# Reading a Minibinder Interface on MraZ

## The starting design and its seat

The target is the transcriptional regulator MraZ from Eubacteriales, possibly one domain of it. The binder is a 76-residue protein with three helices. Every verdict on binding below rests on a computed score for the interface, and the structures are computed too; nothing here has been measured.

Target: MAADFAGSFEHSLDSKGRVIIPVSLRDQLGEQFTIALNSENTALALYPLEKWEEIKARLSQVRSTDVKGMMYVRYIMGNAYTGNVMDAQGRILLPQKLRSKVGLARELVFVGMNDHIEIWDASRYQAQEQEAEMDFADLLAHMEERY

Starting design: SPELTEEQRERFERHARHFEELKRLIMERMGDEELYREVQGFKEAFLRALEEGQYDMANYIYRQFVKQSREKIMSQ

Modelled complex:
């Protein structure tokens, strides 16, 4: 049966870059999983093995001549850390490179996303983050003023 | 498209219009054919992603479109 992740859970990153996975999410995550960036570059994603294989299969459909599509493939695949396992206490190590890319500080929020988990910086999760549509509106206003 | 919510569908339709809106302003206000073609390339990739059911990729392409367009038009 496919994973069914739900809920939000607050946990803290320790000094070594580890965080406890919420108990209710552990069984469905499985023995091995992938840590990657989400599609919006706003959070980390934890993918169970089955979901990760599905993602790879979909990415393999992108033609090598599709320059913009290949940018996305590199973004996902180039930032993926596969073969992760929890330690005996249910902790995982979050790679520092990934933590930097999505701005994780000490306080984190795990969010169940049906078939995967997201890990957000707590402040960013709680705050209204700027959307690409707001940035686009700002660009249009700039053009109308300047040109 | 199967699996899209009404909100997602409306968002994608809005995003598709944003490419055309920027292309129009680029030609009307800047006359920059090279930038116009670059935005068209983003639009084509975005629509192809939608047609293939690659919705996360479509979202990523839109974000890159906005980011790169801002870099070329607003920042130095």
């Amino acid at each position: 049966m496919a994973a069914d992740f739900a809920g939000s859970f607050e946990h803290s990153l320790d000094s070594k870059g580890r965080v406890i996975i919420p108990v209710s999410l552990r069984d469905q995550l499985g023995e091995q999983f992938t840590i990657a960036l989400n599609s919006e570059n706003t959070a980390l994603a934890l993918y169970p093995l089955e979901k990760w294989e599905e993602i790879k299969a979909r990415l393999s459909q992108v033609r090598s001549t599709d320059v913009k599509g290949m940018m996305y493939v590199r973004y996902i695949m180039g930032n993926a850390y596969t073969g992760n396992v929890m330690d005996a206490q249910g902790r995982i190590l979050l790679p520092q490179k990934l933590r930097s890319k999505v701005g994780l500080a000490r306080e984190l929020v795990f969010v169940g996303m049906n078939d995967h988990i997201e890990i957000w910086d707590a402040s960013r999760y709680q705050a209204q983050e700027q959307e690409a549509e707001m940035d686009f509106a700002d660009l249009l206003a700039h053009m109308e003023e300047r040109y | 498209s199967p699996e899209l919510t009404e909100e997602q569908r409306e968002r994608f339709e809005r995003h598709a219009r944003h490419f055309e809106e920027l292309k129009r302003l680029i030609m009307e206000r800047m006359g920059d054919e090279e930038l116009y073609r670059e935005v068209q390339g983003f639009k084509e990739a975005f629509l192809r992603a939608l047609e293939e059911g690659q919705y996360d990729m479509a979202n990523y392409i839109y974000r890159q479109f906005v980011k790169q367009s801002r870099e070329k038009i607003m920042s130095q």

In the starting model, helices 1 and 3 of the binder both lie against the target's C-terminal helix. From helix 1, binder Arg14 forms a salt bridge with target Glu133, Leu22 packs against target Phe136, Leu139 and Met143, and Met30 reaches target Met143 and Tyr147. From helix 3, binder Phe65 and Val66 meet target Phe136, while Ile73 and Met74 share target Leu139. Binder Arg70 adds a salt bridge to target Asp138. Elsewhere, the loop before helix 3 and the start of that helix touch a different patch, including target Arg58 and Ser39.

## The loop and both ends of helix 3

What happens with Q54D+R70K+S75G? In the starting design, Gln54 in the loop hydrogen-bonds to the backbone of target Arg58 and packs on it. Arg70, late in helix 3, hydrogen-bonds to the backbone of target Asp135, packs on Asp135 and Leu139, and pairs with Asp138. Ser75 has no steady contact with the target.

The modelled interface stays about level, so the starting design remains the incumbent. Asp54 keeps only the packing on target Arg58, and Lys70 moves its salt bridge to Asp135, losing Asp138 and Leu139. Lysine keeps the positive charge that this acidic stretch can pair with, which may be why little changes overall.

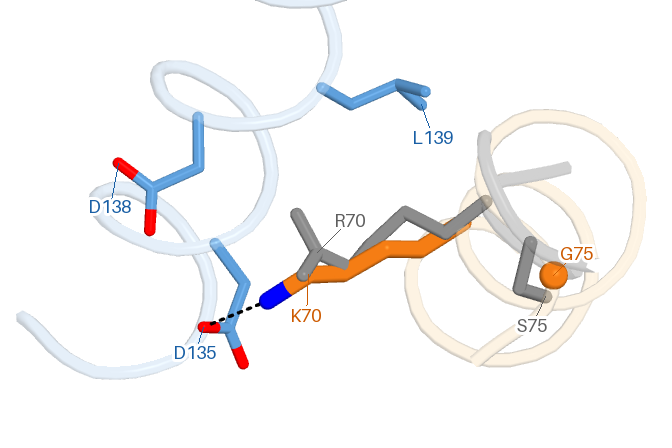
The R70K mutation, with the old side chain in gray, the new one in orange and target residues Asp135, Asp138 and Leu139 in blue. These views use one predicted model apiece and draw its polar contacts as dashes; only those that persist from model to model count as bonds in the text.

How does D56H+S75G compare with the starting design? Asp56, at the start of helix 3, packs on target Ser39, and Ser75 again touches nothing steadily.

Here the modelled interface improves, and both mutations carry forward in a new incumbent. The binder's pose shifts, and His56 now packs on target Val111 and Met113. An aromatic ring probably suits these nonpolar side chains better than a charged aspartate would. Binder Asn59, Tyr62 and Arg63 also gain packing on target Glu129, Glu133 and Gln128. Gly75 still makes no steady contact, but its share in the gain cannot be separated from that of His56.

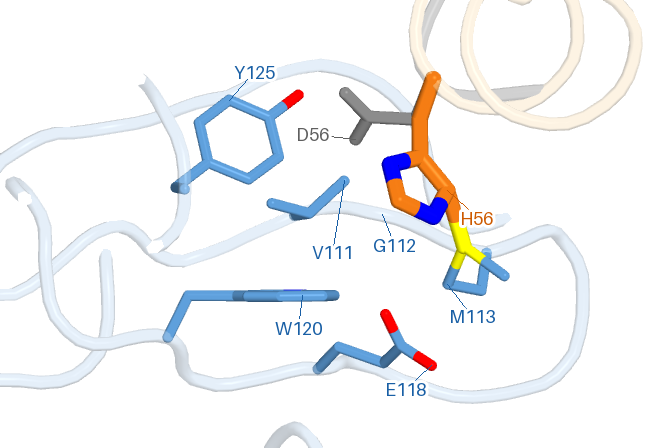
The D56H mutation near target residues Val111, Met113 and Tyr125, with the old binder laid onto the new pose.

## Helices 1 and 3 on the target's C-terminal helix

Does H18N+I26L+I73F change the picture? In the incumbent, His18 on helix 1 packs on target Phe136, Ile26 on the same helix makes only slight contact with target Met143, and Ile73 on helix 3 packs on target Leu139 and Met143.

The modelled interface holds roughly steady, and the incumbent stays. Asn18 still packs on Phe136, Leu26 remains marginal, and Phe73 keeps both of its hydrophobic partners while its backbone gains a hydrogen bond to target His142. Binder His15 loses its contacts with target Glu133, whereas Arg11 gains a salt bridge with Glu129. Gains and losses may roughly cancel.

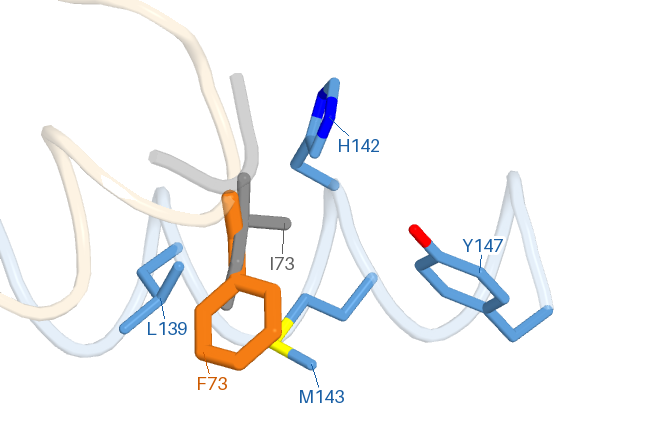
The I73F mutation beside target residues Leu139, His142, Met143 and Tyr147.

What follows from M74Y alone? Met74, near the end of helix 3, packs on target Leu139 and His142 in the incumbent.

The modelled interface deteriorates sharply, and the incumbent is kept. The model offers no reliable placement for this variant, so there are no new contacts to read and the cause stays open.

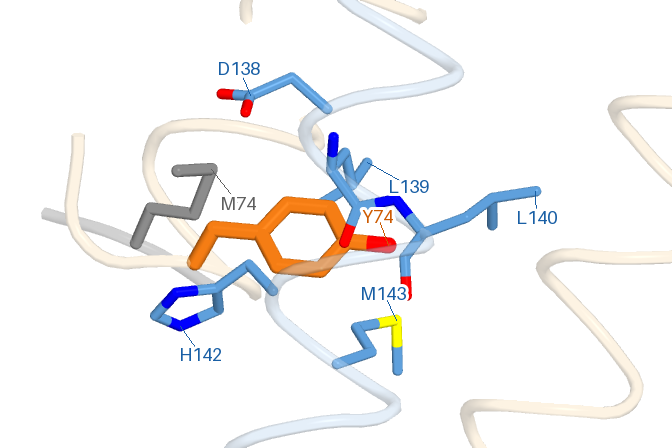
The M74Y mutation laid onto the earlier design's pose, near target residues Leu139, His142 and Met143.

And I73W alone, at the position that packs on target Leu139 and Met143?

This variant comes out about equal to the incumbent, which therefore stands. Trp73 keeps both contacts and adds packing on target Tyr147, and its backbone hydrogen-bonds to target His142. Nearby, binder Leu22 gives up its packing on Leu139. A large aromatic side chain seems tolerable on this greasy surface, though the added contacts bring no predicted gain.

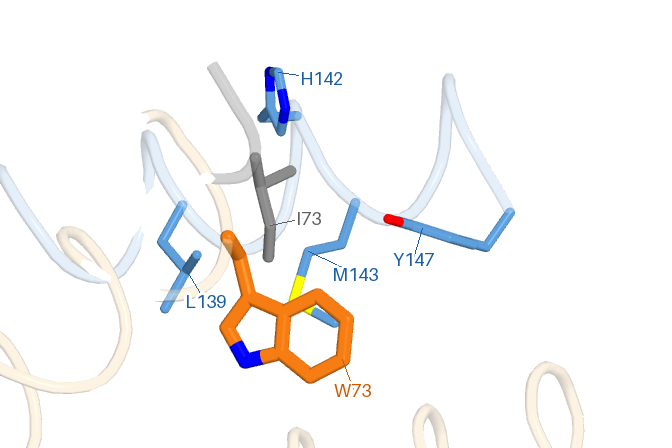
The I73W mutation among target residues Leu139, His142, Met143 and Tyr147.

How does R29E+V66A fare? Arg29, late in helix 1, packs on target Tyr147; Val66, midway along helix 3, packs on target Asp135 and Phe136.

The modelled interface deteriorates by a large margin, leaving the incumbent in place. No dependable pose emerges. One mutation reverses a charge and the other trims a hydrophobic side chain; either could plausibly hurt, but the pair cannot be untangled.

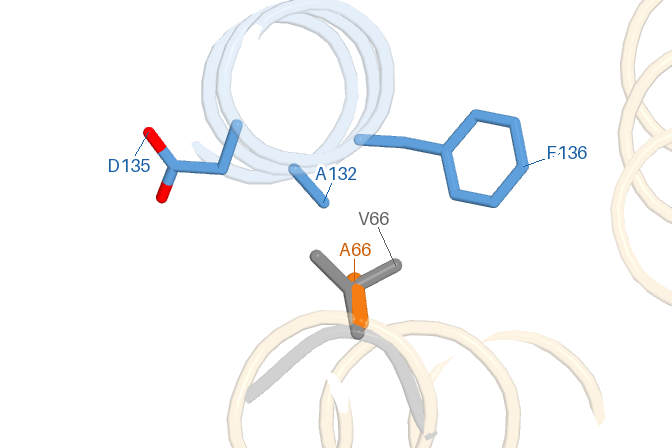
The V66A mutation laid onto the earlier design's pose, near target residues Ala132, Asp135 and Phe136.

What about V66N+I73M+M74H, three neighbours on helix 3? Val66 packs on target Asp135 and Phe136, Ile73 on Leu139 and Met143, and Met74 on Leu139 and His142.

Again there is a severe predicted loss, and the incumbent is unchanged. The binder's placement cannot be trusted, so contacts explain nothing directly. Two of the three mutations put polar groups where hydrophobic ones had packed, which may contribute.

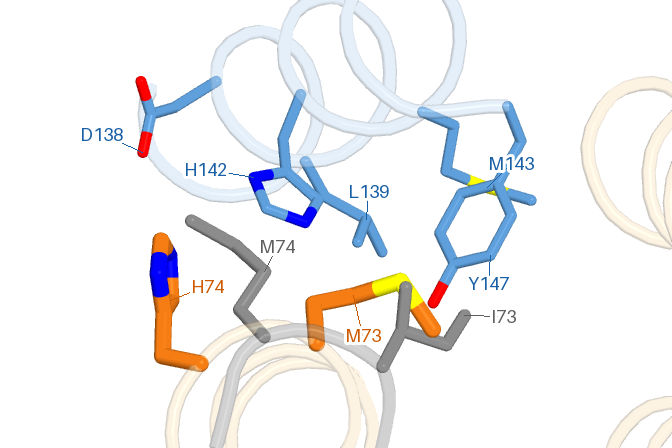
The I73M and M74H mutations laid onto the earlier design's pose, near target residues Leu139, His142 and Met143.

Can the interface absorb R14K+I26K+R63V? Arg14 on helix 1 forms a salt bridge with target Glu133, and Ile26 grazes target Met143. Arg63 on helix 3 hydrogen-bonds to and packs on target Gln128, and pairs with Glu129.

The modelled interface deteriorates heavily, and the incumbent remains. With no settled pose, blame cannot be assigned. Valine at 63 does remove a charge that had an acidic partner, a plausible part of the loss.

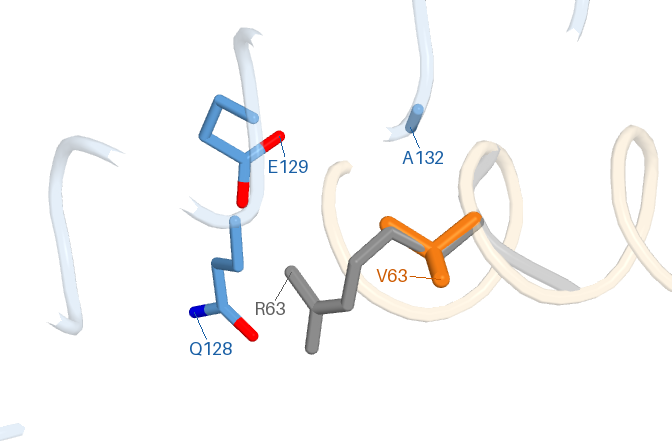
The R63V mutation laid onto the earlier design's pose, near target residues Gln128, Glu129 and Ala132.

## The loop before helix 3

What does Q54R do by itself? Since the pose shift that came with D56H+S75G, Gln54 has had no steady contact with the target.

The modelled interface improves, and Q54R joins D56H and S75G in the new incumbent. Arg54 forms a salt bridge with target Asp4, and its side chain hydrogen-bonds to the backbone of Phe5 and to Asn114. The likely reason is simple: a long, positively charged side chain meets an acidic partner where glutamine met nothing. Binder Arg63 also switches its salt bridge from target Glu129 to Glu40, while Arg11 takes up one with Glu129.

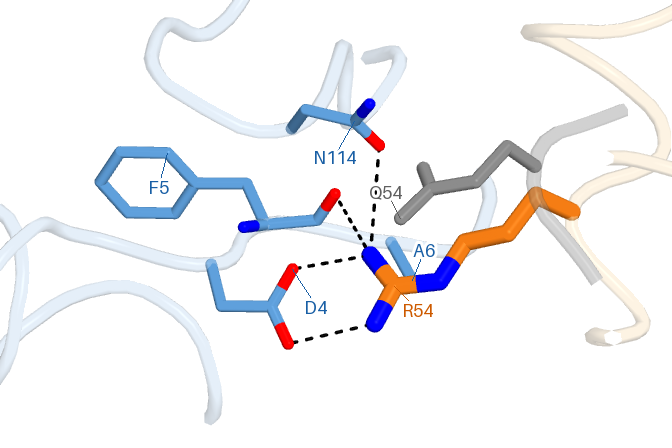
The Q54R mutation near target residues Asp4, Phe5, Ala6 and Asn114.

## Helix 3 along its length, with helix 1 beside it

Does H18N+M74Y behave differently on this incumbent? His18 packs on target Phe136, and Met74 on target Leu139 and His142.

The modelled interface is about unchanged, so the incumbent stands. Asn18 keeps its packing on Phe136, while Tyr74 retains His142 but not Leu139. Binder Arg70 also loses its salt bridge with target Asp138. Tyrosine at 74 did far worse in the earlier background, and the contacts do not say why it is tolerated here.

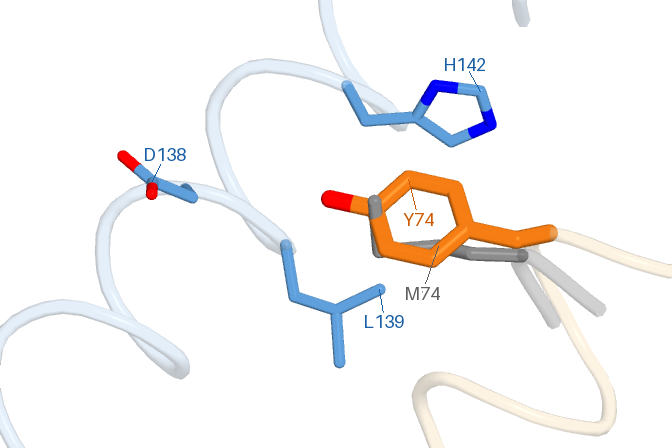
The M74Y mutation near target residues Asp138, Leu139 and His142.

What becomes of H56V+Y62V+M74R? His56 now packs on target Gly7, Ser8, Val111 and Tyr125, with hydrogen bonds to Ser8 and Tyr125. Tyr62 packs on target Ala132, and Met74 on Leu139 and His142.

The modelled interface deteriorates greatly, and the incumbent stays put. No pose can be relied on. Valine cannot supply the side-chain hydrogen bonds of His56, which may matter, but three mutations arrive together.

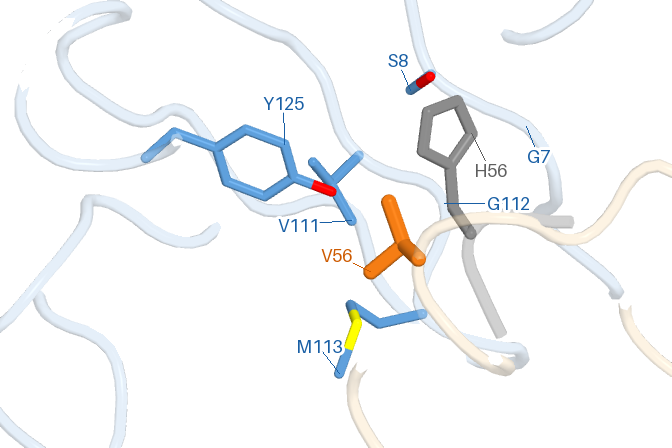
The H56V mutation near target residues Gly7, Ser8, Val111 and Tyr125.

What if M74R comes instead with H15Q+E38L? His15 on helix 1 hydrogen-bonds to target Glu133 and packs on it. Glu38 on helix 2 has no steady target contact, and Met74 again packs on Leu139 and His142.

The modelled interface improves by a large step, and all three mutations enter the new incumbent. Arg74 keeps Met74's packing and adds a salt bridge with target Asp138, a natural match of opposite charges. Gln15 only grazes Glu133, and Leu38 makes no steady contact. Arg74 offers the clearest new contact, but no variant isolates its contribution.

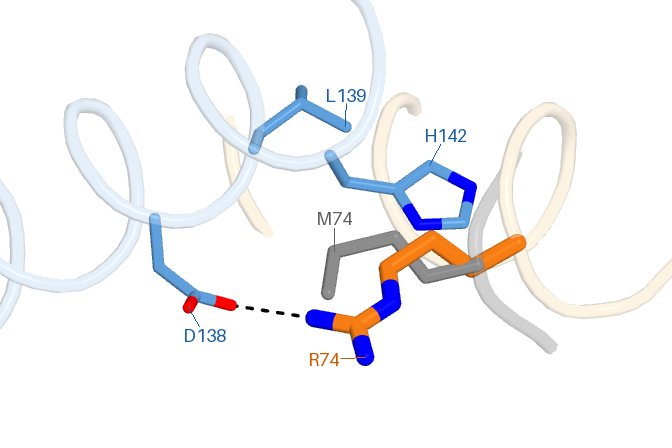
The M74R mutation near target residues Asp138, Leu139 and His142.

How much rides on the side chain at 73? The variant is I73A; Ile73 packs on target Leu139 and Met143, and its backbone hydrogen-bonds to Tyr147.

The modelled interface deteriorates, clearly though not drastically, and the incumbent is retained. Ala73 has only faint contact with target Leu139, His142 and Tyr147. Alanine is probably too small to fill the space isoleucine occupied.

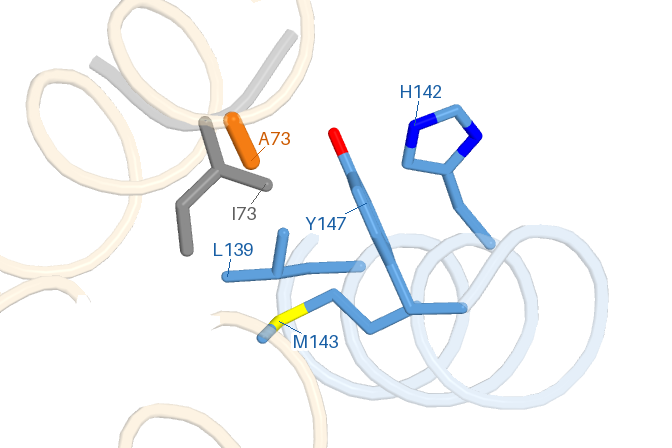
The I73A mutation near target residues Leu139, His142, Met143 and Tyr147.

## Helix 1 and its partners across the interface

Is L25M a quiet swap? Leu25 on helix 1 packs on target Met143, and both side chains are hydrophobic and of similar size.

The modelled interface deteriorates severely, and the incumbent holds. The variant has no trustworthy pose, and simple chemistry does not account for so large a change.

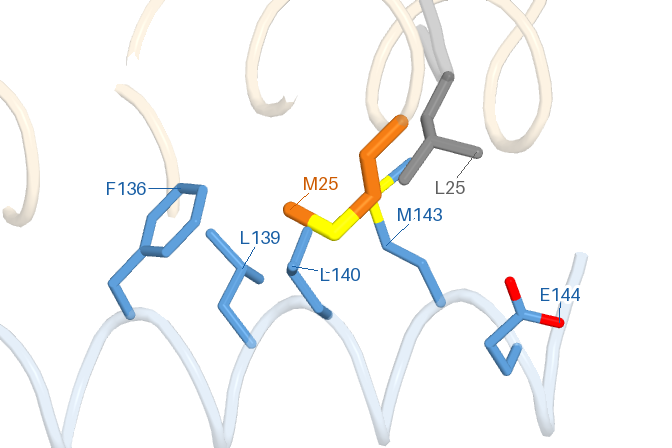
The L25M mutation laid onto the earlier design's pose, near target residues Phe136, Leu139 and Met143.

What does R11Q+M57R+Q76N bring? Arg11 on helix 1 packs on target Glu129 and forms a salt bridge with it. Met57, near the start of helix 3, packs on target Met113 and Asn114, and Gln76 at the C-terminus has no steady contact.

The predicted loss is large, and the incumbent survives. The pose is too uncertain to read. Losing the charge at 11 could contribute, as could adding one at 57.

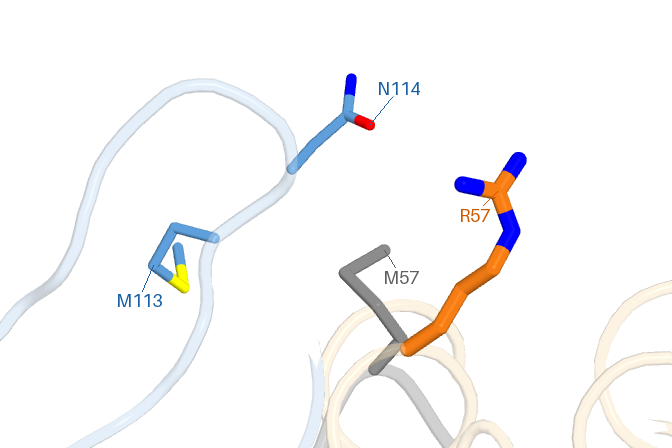
The M57R mutation near target residues Met113 and Asn114.

And R11L+R14I, where both arginines form salt bridges, Arg11 with target Glu129 and Arg14 with Glu133?

The modelled interface deteriorates strongly, so the incumbent remains. Leu11 still packs on Glu129, but Ile14 has no steady contact, and both salt bridges are gone. Hydrophobic side chains cannot pair with these acids, the likely reason for the drop, though the two positions are not separated.

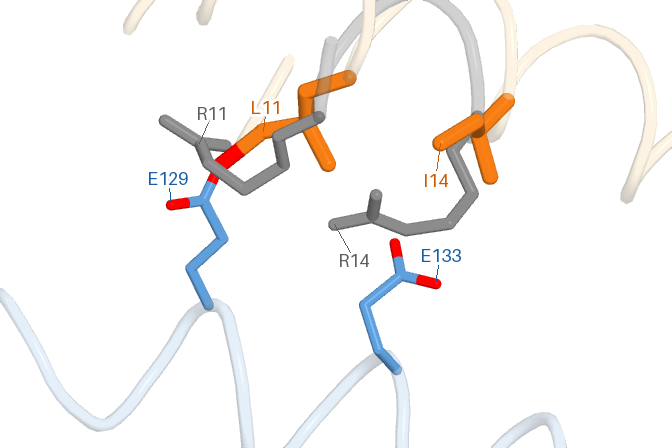
The R11L and R14I mutations near target residues Glu129 and Glu133.

Where does R14H+I26Y+N59L lead? Arg14 pairs with target Glu133, Ile26 barely meets Met143, and Asn59 on helix 3 hydrogen-bonds to target Tyr125.

The modelled interface is far weaker than the incumbent's, which stays. No firm placement is available. Leucine's side chain cannot hydrogen-bond as asparagine's can, one possible factor among three mutations.

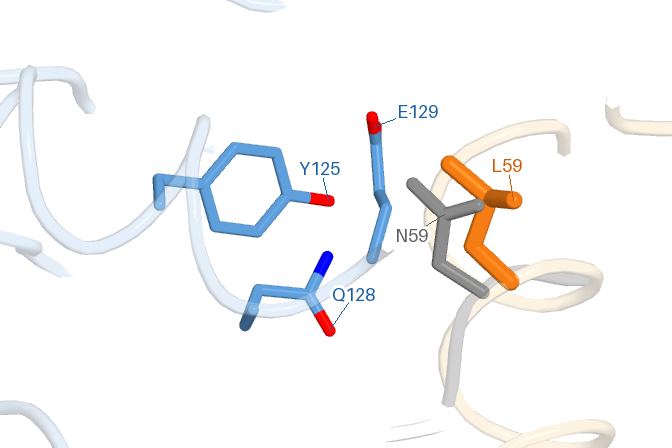
The N59L mutation laid onto the earlier design's pose, near target residues Tyr125, Gln128 and Glu129.

Does L25Y+R54K preserve the interface? Leu25 packs on target Met143. Arg54 forms a salt bridge with target Asp4, packs on Ala6 and hydrogen-bonds to Asn114.

The modelled interface deteriorates markedly, by a wide margin, and the incumbent is kept. The pose is unreliable. Lysine retains the positive charge at 54, so charge alone does not explain the result; the bulkier tyrosine at 25 may be involved.

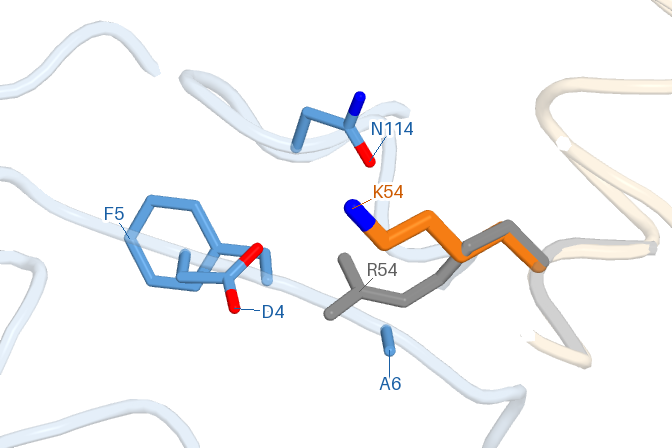
The R54K mutation laid onto the earlier design's pose, near target residues Asp4, Phe5, Ala6 and Asn114.

What happens with Q15H+M57R+S69M? Gln15 only grazes target Glu133, Met57 packs on Met113 and Asn114, and Ser69 on helix 3 brushes Leu139.

The modelled interface deteriorates by a large amount, and the incumbent is unchanged. His15 regains its hydrogen bond and packing on Glu133, yet Arg57 barely reaches Asn114, and Met69 gains nothing. Binder Arg63 also loses its salt bridge with target Glu40. Arginine's charge may suit the spot beside Met113 poorly, but the mutations come as a set.

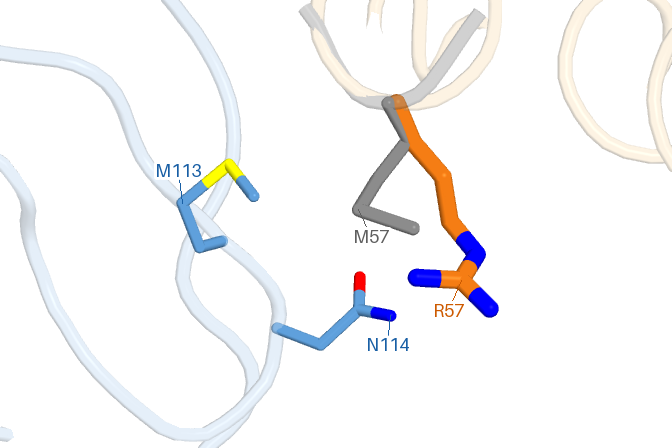
The M57R mutation near target residues Met113 and Asn114.

The overall best is therefore the starting design plus H15Q+E38L+Q54R+D56H+M74R+S75G, with a predicted interface far better than the original.

Best design: SPELTEEQRERFERQARHFEELKRLIMERMGDEELYRLVQGFKEAFLRALEEGRYHMANYIYRQFVKQSREKIRGQ

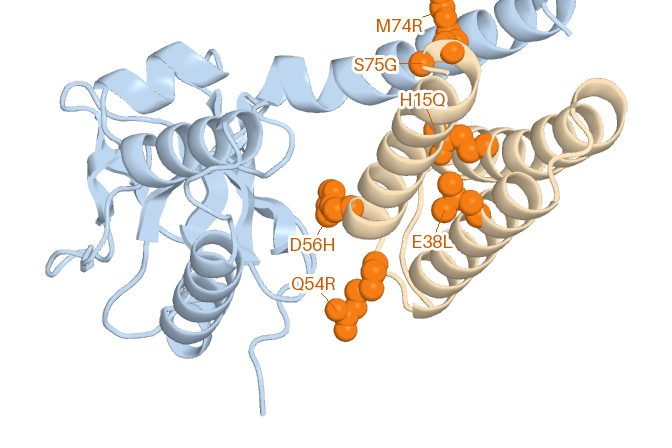
The whole final complex, with the target in pale blue, the binder in pale orange and the side chains that differ from the start as orange spheres.

## What this target wants from a binder

The predictions favor a hydrophobic core on the target's C-terminal helix, around Phe136, Leu139 and Met143. Binder Leu22, Leu25, Phe65, Val66 and Ile73 supply it. Position 73 accepts large hydrophobic or aromatic side chains but suffers when cut to alanine. Leucine is the safest choice at 25, since even methionine there is predicted to do much worse, for reasons the contacts do not show.

Around that core, the predictions favor positive charge facing target acids: Arg11 toward Glu129, Arg14 toward Glu133, Arg63 toward Glu40, and Arg70 and Arg74 toward Asp138. Variants that alter 11, 14 or 63 all fall sharply, but always with other mutations alongside. Lysine at 70 appears tolerable, though also tested in company. Arginine at 74 belongs to both a large gain and a large loss, so its value may depend on what accompanies it.

At the far end, Arg54 has the cleanest support, improving the prediction alone by reaching target Asp4 and Asn114. His56 suits the patch around Ser8, Val111 and Tyr125, and Met57 suits Met113; arginine at 57 appears only in variants that fall badly. The things to avoid, then, are shrinking the core, removing charges that have acidic partners, and placing a charge against Met113, with the last two still awaiting tests one mutation at a time.